# Nanobody design against a Gemmata DUF2171 domain-containing protein

The binder, a nanobody, covered two neighbouring parts of this Gemmata DUF2171 domain-containing protein: its largely polar N-terminal segment and a hydrophobic patch edged by exposed backbone. All structures here were computed, so read every effect on binding as a prediction rather than a measurement.

Target sequence: MKGTNNSDIREHMDVFGSCGNQLGTVDHVEGNEIKLTRSGAKANGQHHWIPLGWVESVDNAVRLNKDCGQAVKEWRSESVTTGGAR

Starting nanobody, numbered sequentially rather than by an antibody scheme: QVQLVESGGGSVQAGGSLRLSCAASGNVNLIKVVGWFRQAPGKEREGVAALIVRDGSTYYADSVKGRFTVSLDNAKNTVYLQMNSLKPEDTALYYCAATIVIIRNGVLSPKNYAYWGQGTQVTVSA

In silico complex, binder last:
């Protein structure tokens, strides 16, 4: 095992589910989770968090061993407050 | 995906030695940090030792410094915990854990580790 820079999870990397479709884009790593940007097609304007344990490989993108439909069902979503937010 | 399998646990009298092994498999080149943790009955899981794969840096809990040594065999993708001068207080289920990101703070904190082995029992008799 080498721990090389080629396997680093970095900001702006695309994140793909096992179906081959993009689930989102890396914002940054938070503890044992990857925080995704709000800008993805499936994000509905919210940040989401996926576990590092879903990661199968990292090259120019983060590739998950998690079914795309299950990922969207199980990922943690940003909380939205209703009291005077934008 | 990363899998971890611990081995080398057993029973030993106080003052004895054991060597634990943590064999990593799967996408092992993702691994940035390997840690050893332990959990005694009725207690929380605690960090024992850790190794940073990139540079070989090591970290130890105060309770094991000078007695335990963590090391890496890159050819075998295996991390070892050499445990010397064992005490009854070292009795626990020992876990190997790994993460694929750099840990900036809390290298001995279990919450920073994404992959866990099943554990190997170490029992130290008085």
């Amino acid at each position: 095992m080498k721990g090389t820079n080629n396997s680093d999870i970095r900001e702006h990397m695309d994140v793909f589910g096992s179906c081959g479709n993009q689930l989102g884009t890396v914002d940054h790593v938070e503890g044992n989770e990857i925080k995704l940007t709000r800008s993805g097609a499936k994000a509905n304007g919210q940040h989401h968090w996926i576990p590092l344990g879903w990661v199968e490989s990292v090259d120019n993108a983060v590739r998950l061993n998690k079914d795309c439909g299950q990922a969207v069902k199980e990922w943690r979503s940003e909380s939205v407050t209703t009291g005077g937010a934008r | 995906q990363v899998q971890l399998v611990e081995s080398g646990g057993g029973s030993v009298q106080a003052g004895g030695s054991l060597r634990l092994s943590c064999a990593a498999s799967g996408n092992v080149n993702l691994i940035k940090v390997v840690g050893w943790f332990r959990q005694a009955p009725g207690k929380e899981r605690e960090g024992v030792a850790a190794l940073i794969v990139r540079d070989g840096s090591t970290y130890y809990a105060d309770s094991v410094k000078g007695r335990f040594t963590v090391s890496l065999d890159n050819a075998k993708n295996t991390v070892y915990l050499q445990m010397n001068s064992l005490k009854p207080e070292d009795t626990a289920l020992y876990y190997c854990a790994a993460t694929i990101v750099i840990i900036r703070n809390g290298v001995l904190s279990p919450k920073n580790y994404a992959y866990w082995g099943q554990g190997t029992q170490v029992t130290v008799s008085a």

At the start, binder residues V28, I31, V53 and L72 gathered around target M1, and binder K32 formed a salt bridge with target D8. From CDR3, the third binding loop, I100, V101 and A114 lay against target L52.

1. V28T in CDR1 left predicted affinity about the same, so the starting design remained the running best. Valine had packed against target M1, which the similarly sized but more polar threonine only grazed. Binder N29 also lost a hydrogen bond to the target backbone, apparently at little cost.

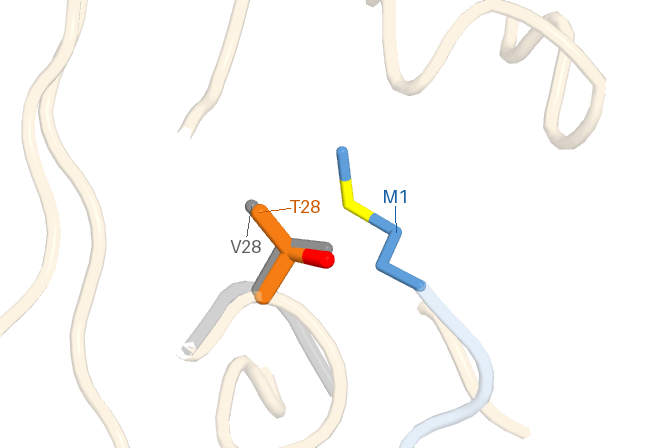
V28T beside target M1, with the old side chain gray, the new one orange and the target blue. Dashes in these pictures mark polar contacts in a single prediction; a bond that most other predictions lack is treated as absent in the text.

2. N112Y in CDR3 gave a predicted gain and was carried forward. Asparagine had hardly reached target N32, whereas tyrosine rested on target G31. Glycine leaves backbone exposed for a ring to cover, which may have outweighed the loss of binder K111's backbone hydrogen bond to N32.

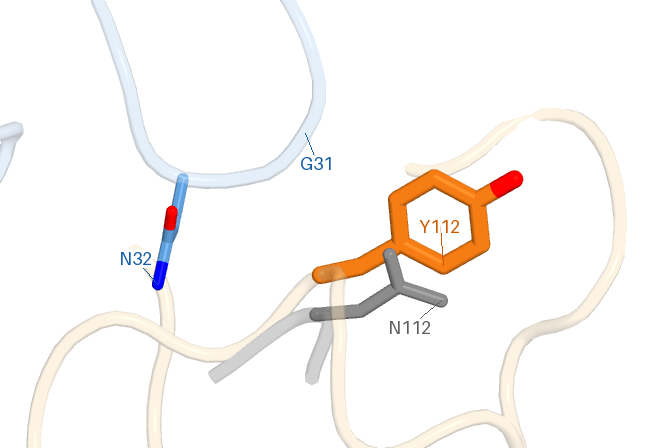
N112Y with target G31 and N32.

3. N29A with Y115I made predicted affinity far lower, and both were discarded. The old residues had hydrogen-bonded to the backbone of target K2 and L52, respectively, and the tyrosine had covered target G53. No reliable complex was modelled, leaving the cause unresolved.

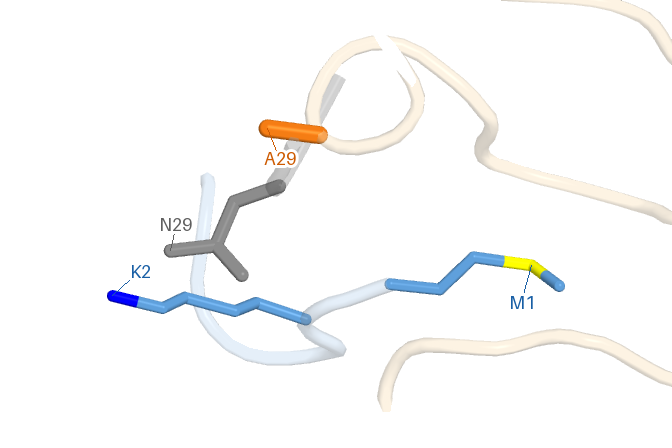
N29A with target M1 and K2.

4. R54W in CDR2 was expected to make a weaker binder and was dropped. Arginine had hydrogen-bonded to target N5. A bulky, uncharged ring may suit this polar stretch poorly, but the mutant's placement was too uncertain to tell.

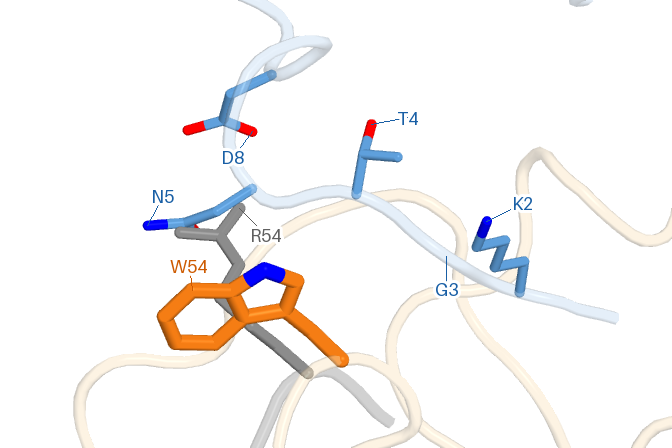
R54W near target K2, N5 and D8.

5. With Y115F in CDR3, predicted affinity was higher, giving a new running best. Removing the hydroxyl cost a hydrogen bond to the backbone of target L52, but the ring stayed on target G53, and binder I100 gained contact with target I9. The ring's packing seemed to matter more than the bond.

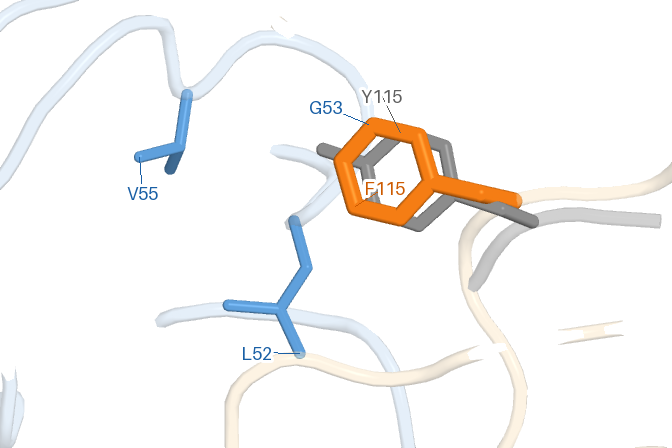
Y115F with target L52, G53 and V55.

6. V28T with G56D brought a predicted gain, and both were kept. Threonine again loosened contact with target M1, while aspartate formed a salt bridge with target K2 where glycine had made no lasting contact. Binder L72 and N74 also gained contacts with K2. Since V28T alone had been neutral in an earlier design, the aspartate was the likelier contributor.

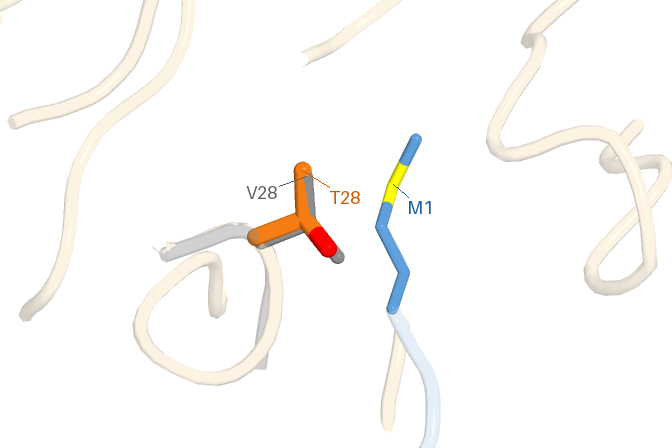
V28T next to target M1.

7. T28W produced no appreciable change in predicted affinity, so threonine stayed. Tryptophan restored packing against target M1, and binder N77 packed there too. With several binder side chains already around that methionine, more contact may have been redundant.

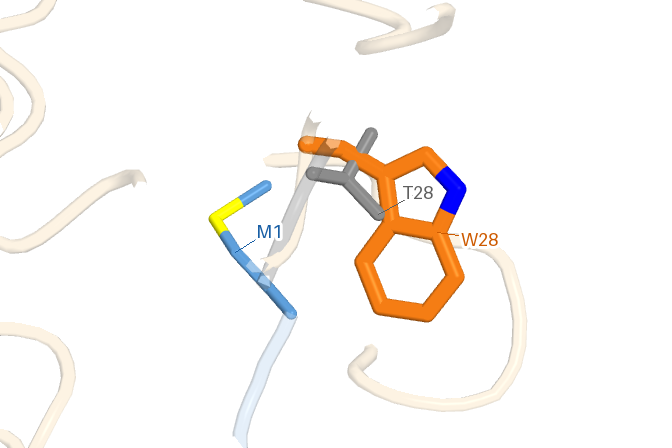
T28W beside target M1.

8. D56S with Y113H caused a large predicted loss and was rejected. Serine gave up the salt bridge to target K2, which binder L72 and N74 also released, and histidine lost tyrosine's faint contact with target N32. Disengagement from K2 was a plausible cause, though neither mutation was tested alone.

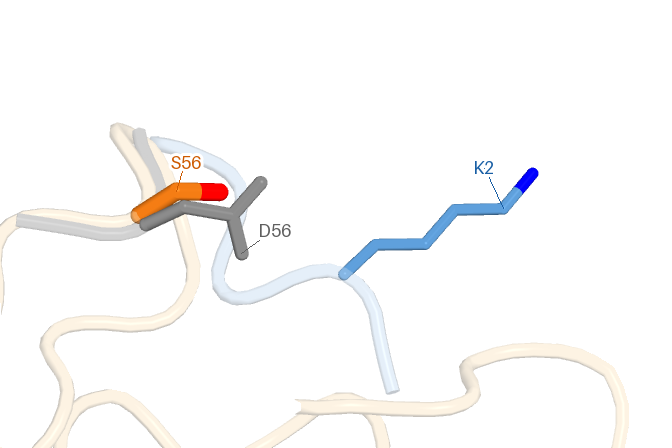
D56S beside target K2.

9. I100Y lowered predicted affinity, so isoleucine was retained. It had packed against target I9, L52 and V55, but tyrosine kept only the last two, and binder Q1 lost hydrogen bonds to the target. A branched aliphatic side chain probably fitted this patch better than a long, polar-tipped ring.

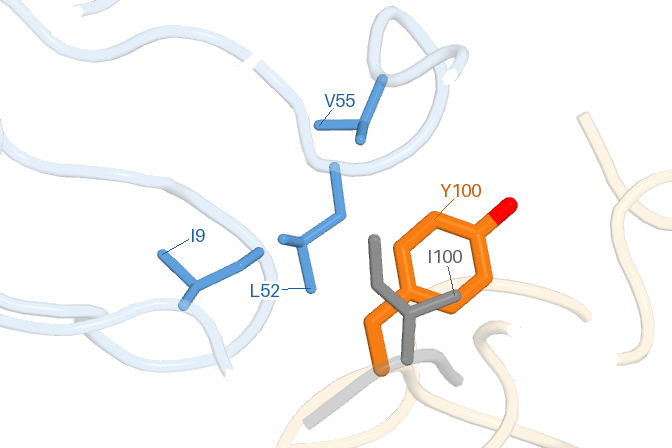
I100Y with target I9, L52 and V55.

10. N29V with R54G was expected to give a weaker binder, and neither was kept. Both positions touched the target only lightly before and after. However, the salt bridge between binder D56 and target K2 disappeared, suggesting an indirect cost.

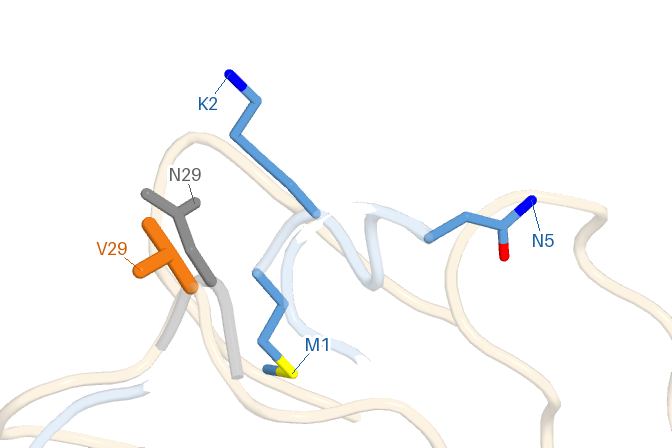
N29V near target M1, K2 and N5.

11. T28M with Y113F led to a predicted loss and was set aside. Methionine packed against target M1, and the backbone of binder F113 hydrogen-bonded to target N32, both replacing marginal contacts. Meanwhile, binder L72 lost target K2 and binder V79 lost target M1, so the new contacts may have displaced more useful ones.

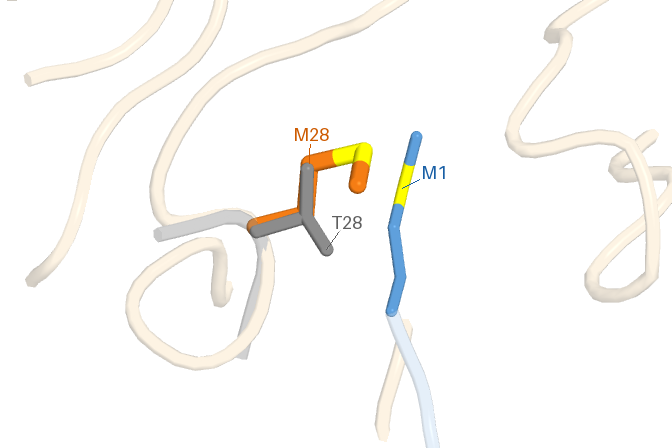
T28M beside target M1.

12. For N29W with V53D, predicted affinity was lower, and the running best stood. Position 29 still only brushed the target. Aspartate kept valine's contacts with target M1 and K2, although binder L72 lost K2. Placing a charge against methionine may have been costly, but the pairing left that uncertain.

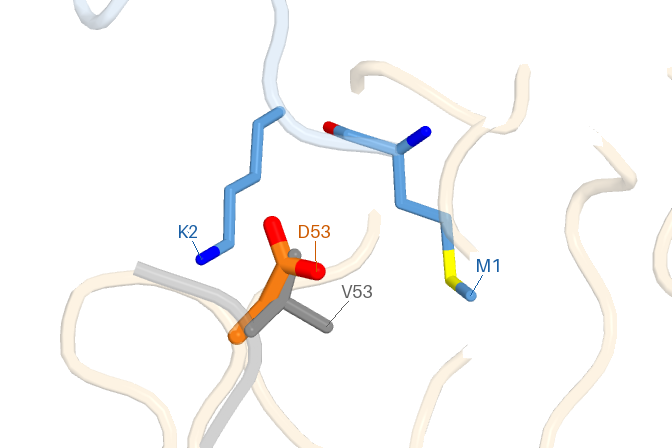
V53D with target M1 and K2.

13. D56K with A114V was expected to make a much weaker binder and was discarded. Valine touched target L52 as alanine had. Lysine lost the salt bridge to target K2, and binder L72 and N74 let go of K2, as in trial 8. Both results were consistent with a need for negative charge here, though valine may have contributed.

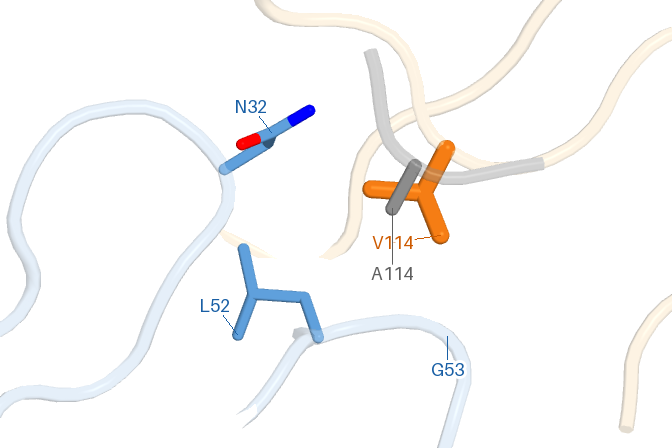
A114V with target N32, L52 and G53.

14. I31N with K111Y gave a large predicted loss and was not adopted. Isoleucine had packed against target M1, while lysine had skimmed target G31 and N32. Losing a hydrophobic partner for M1 could have mattered, but no dependable bound structure emerged to support this.

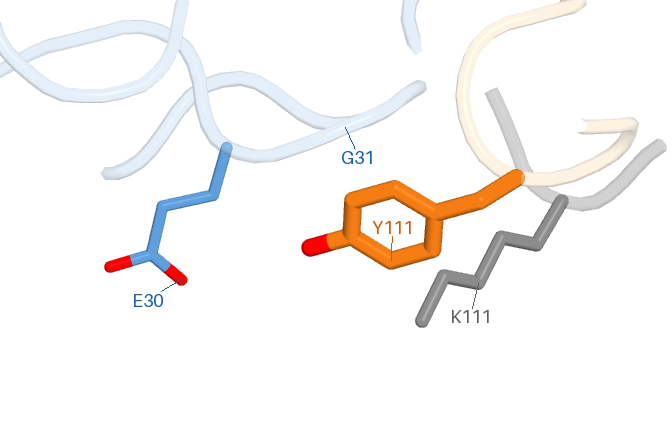
K111Y near target E30 and G31.

15. S109L with A114P raised predicted affinity, and both entered the running best. Position 109 made no stable target contact either way, and proline lay against target L52 like alanine. Binder N29 and K111 gained backbone hydrogen bonds to target S7 and N32, respectively. Proline restricts the backbone and may have steadied CDR3, but its effect was not separated from leucine's.

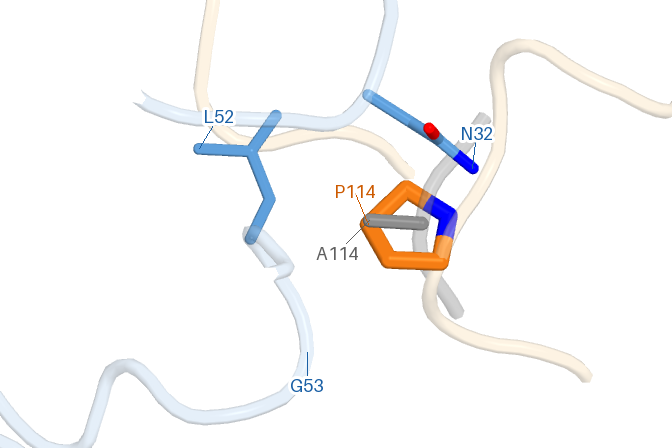
A114P with target N32, L52 and G53.

16. V101P left predicted affinity far lower, so valine stayed. Both residues packed against target V29 and L52, so the contacts did not explain the result. Proline lacks an amide hydrogen and may have strained the loop at this position.

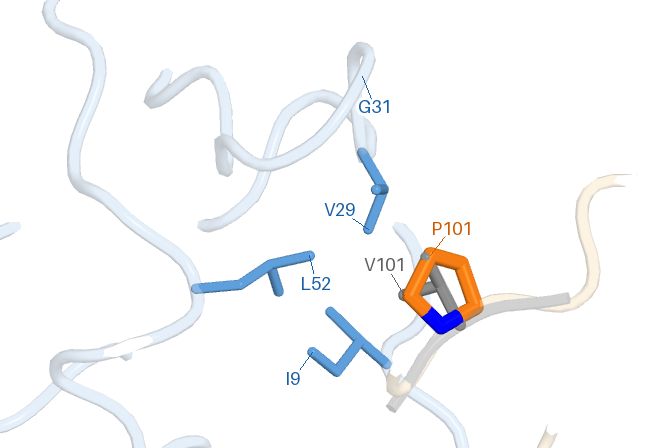
V101P with target I9, V29, G31 and L52.

17. V53D with V101F produced a steep predicted loss, and both were dropped. Binder V53 had touched target M1 and K2, and binder V101 had touched target V29 and L52. The mutant could not be placed with confidence. Added charge at one site, added bulk at the other, or both could have been responsible.

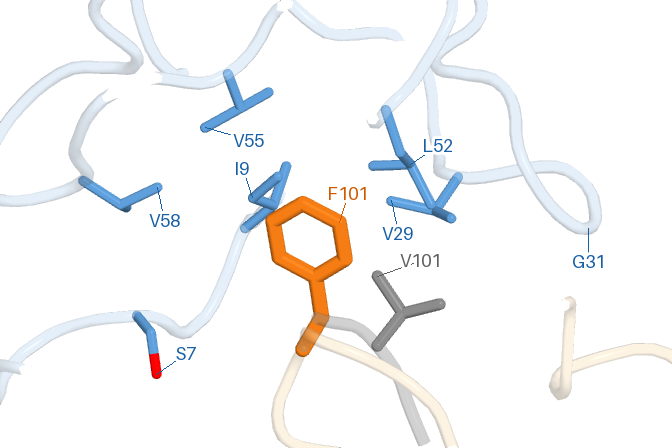
V101F with target residues including I9, V29, L52 and V55.

18. P114Q was expected to yield a weaker binder, and proline remained. Glutamine kept contact with target L52, reached G53 and hydrogen-bonded to N32, but binder I100 lost target I9. The added contacts perhaps failed to repay the loss of hydrophobic packing or loop rigidity.

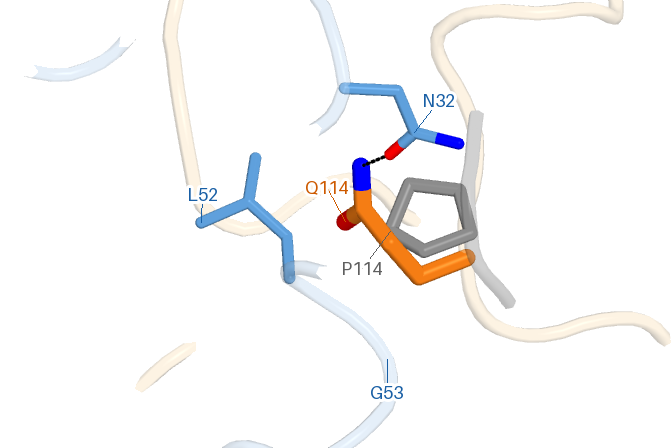
P114Q with target N32, L52 and G53.

19. Y112N with F115Y brought a large predicted loss and was rejected. Asparagine gave up the packing on target G31, while tyrosine stayed on target G53 and regained hydrogen bonds to the backbone of L52 and V55. The pair reversed trials 2 and 5, and the result agreed with both.

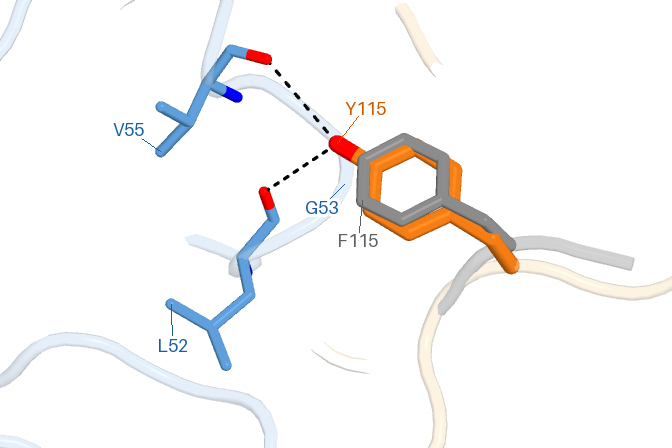
F115Y with target L52, G53 and V55.

The best design overall came from trial 15 and carried V28T, G56D, S109L, N112Y, A114P and Y115F. Its interface was modelled with confidence, and its predicted affinity was far higher than the starting design's.

Final sequence: QVQLVESGGGSVQAGGSLRLSCAASGNTNLIKVVGWFRQAPGKEREGVAALIVRDDSTYYADSVKGRFTVSLDNAKNTVYLQMNSLKPEDTALYYCAATIVIIRNGVLLPKYYPFWGQGTQVTVSA

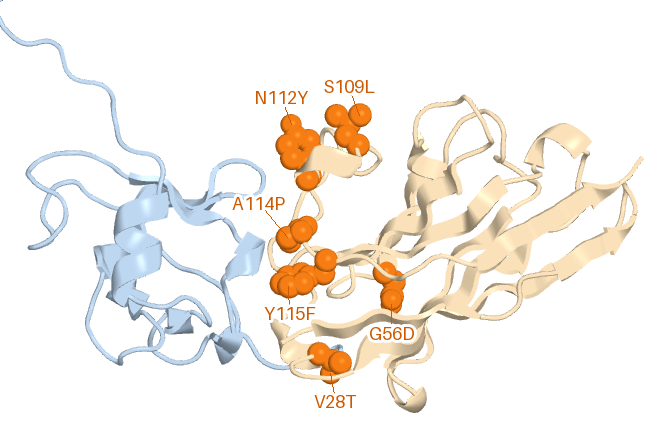
The final complex, with the target pale blue, the binder pale orange and side chains that differ from the start as orange spheres.

At the target's N-terminal segment, the predictions favoured hydrophobic packing combined with complementary charge. Binder I31, V53, L72 and V79 surrounded target M1, acidic D56 paired with target K2, and basic K32 and R54 paired with target D8. Binder position 28 tolerated valine, threonine or tryptophan.

Around target L52, they favoured branched aliphatic residues at binder positions 100 and 101, and proline at 114, which arrived alongside L109. Aromatic rings suited the target's glycines, with binder Y112 over G31 and binder F115, without a hydroxyl, over G53.

The predictions argued against tryptophan at binder position 54, tyrosine at 100, proline at 101 and glutamine at 114. Paired mutations also suggested keeping the acid at 56 and avoiding polar residues at 31 and 53. Extra hydrogen bonds alone were a poor guide, since several designs gained them and still fell in predicted affinity.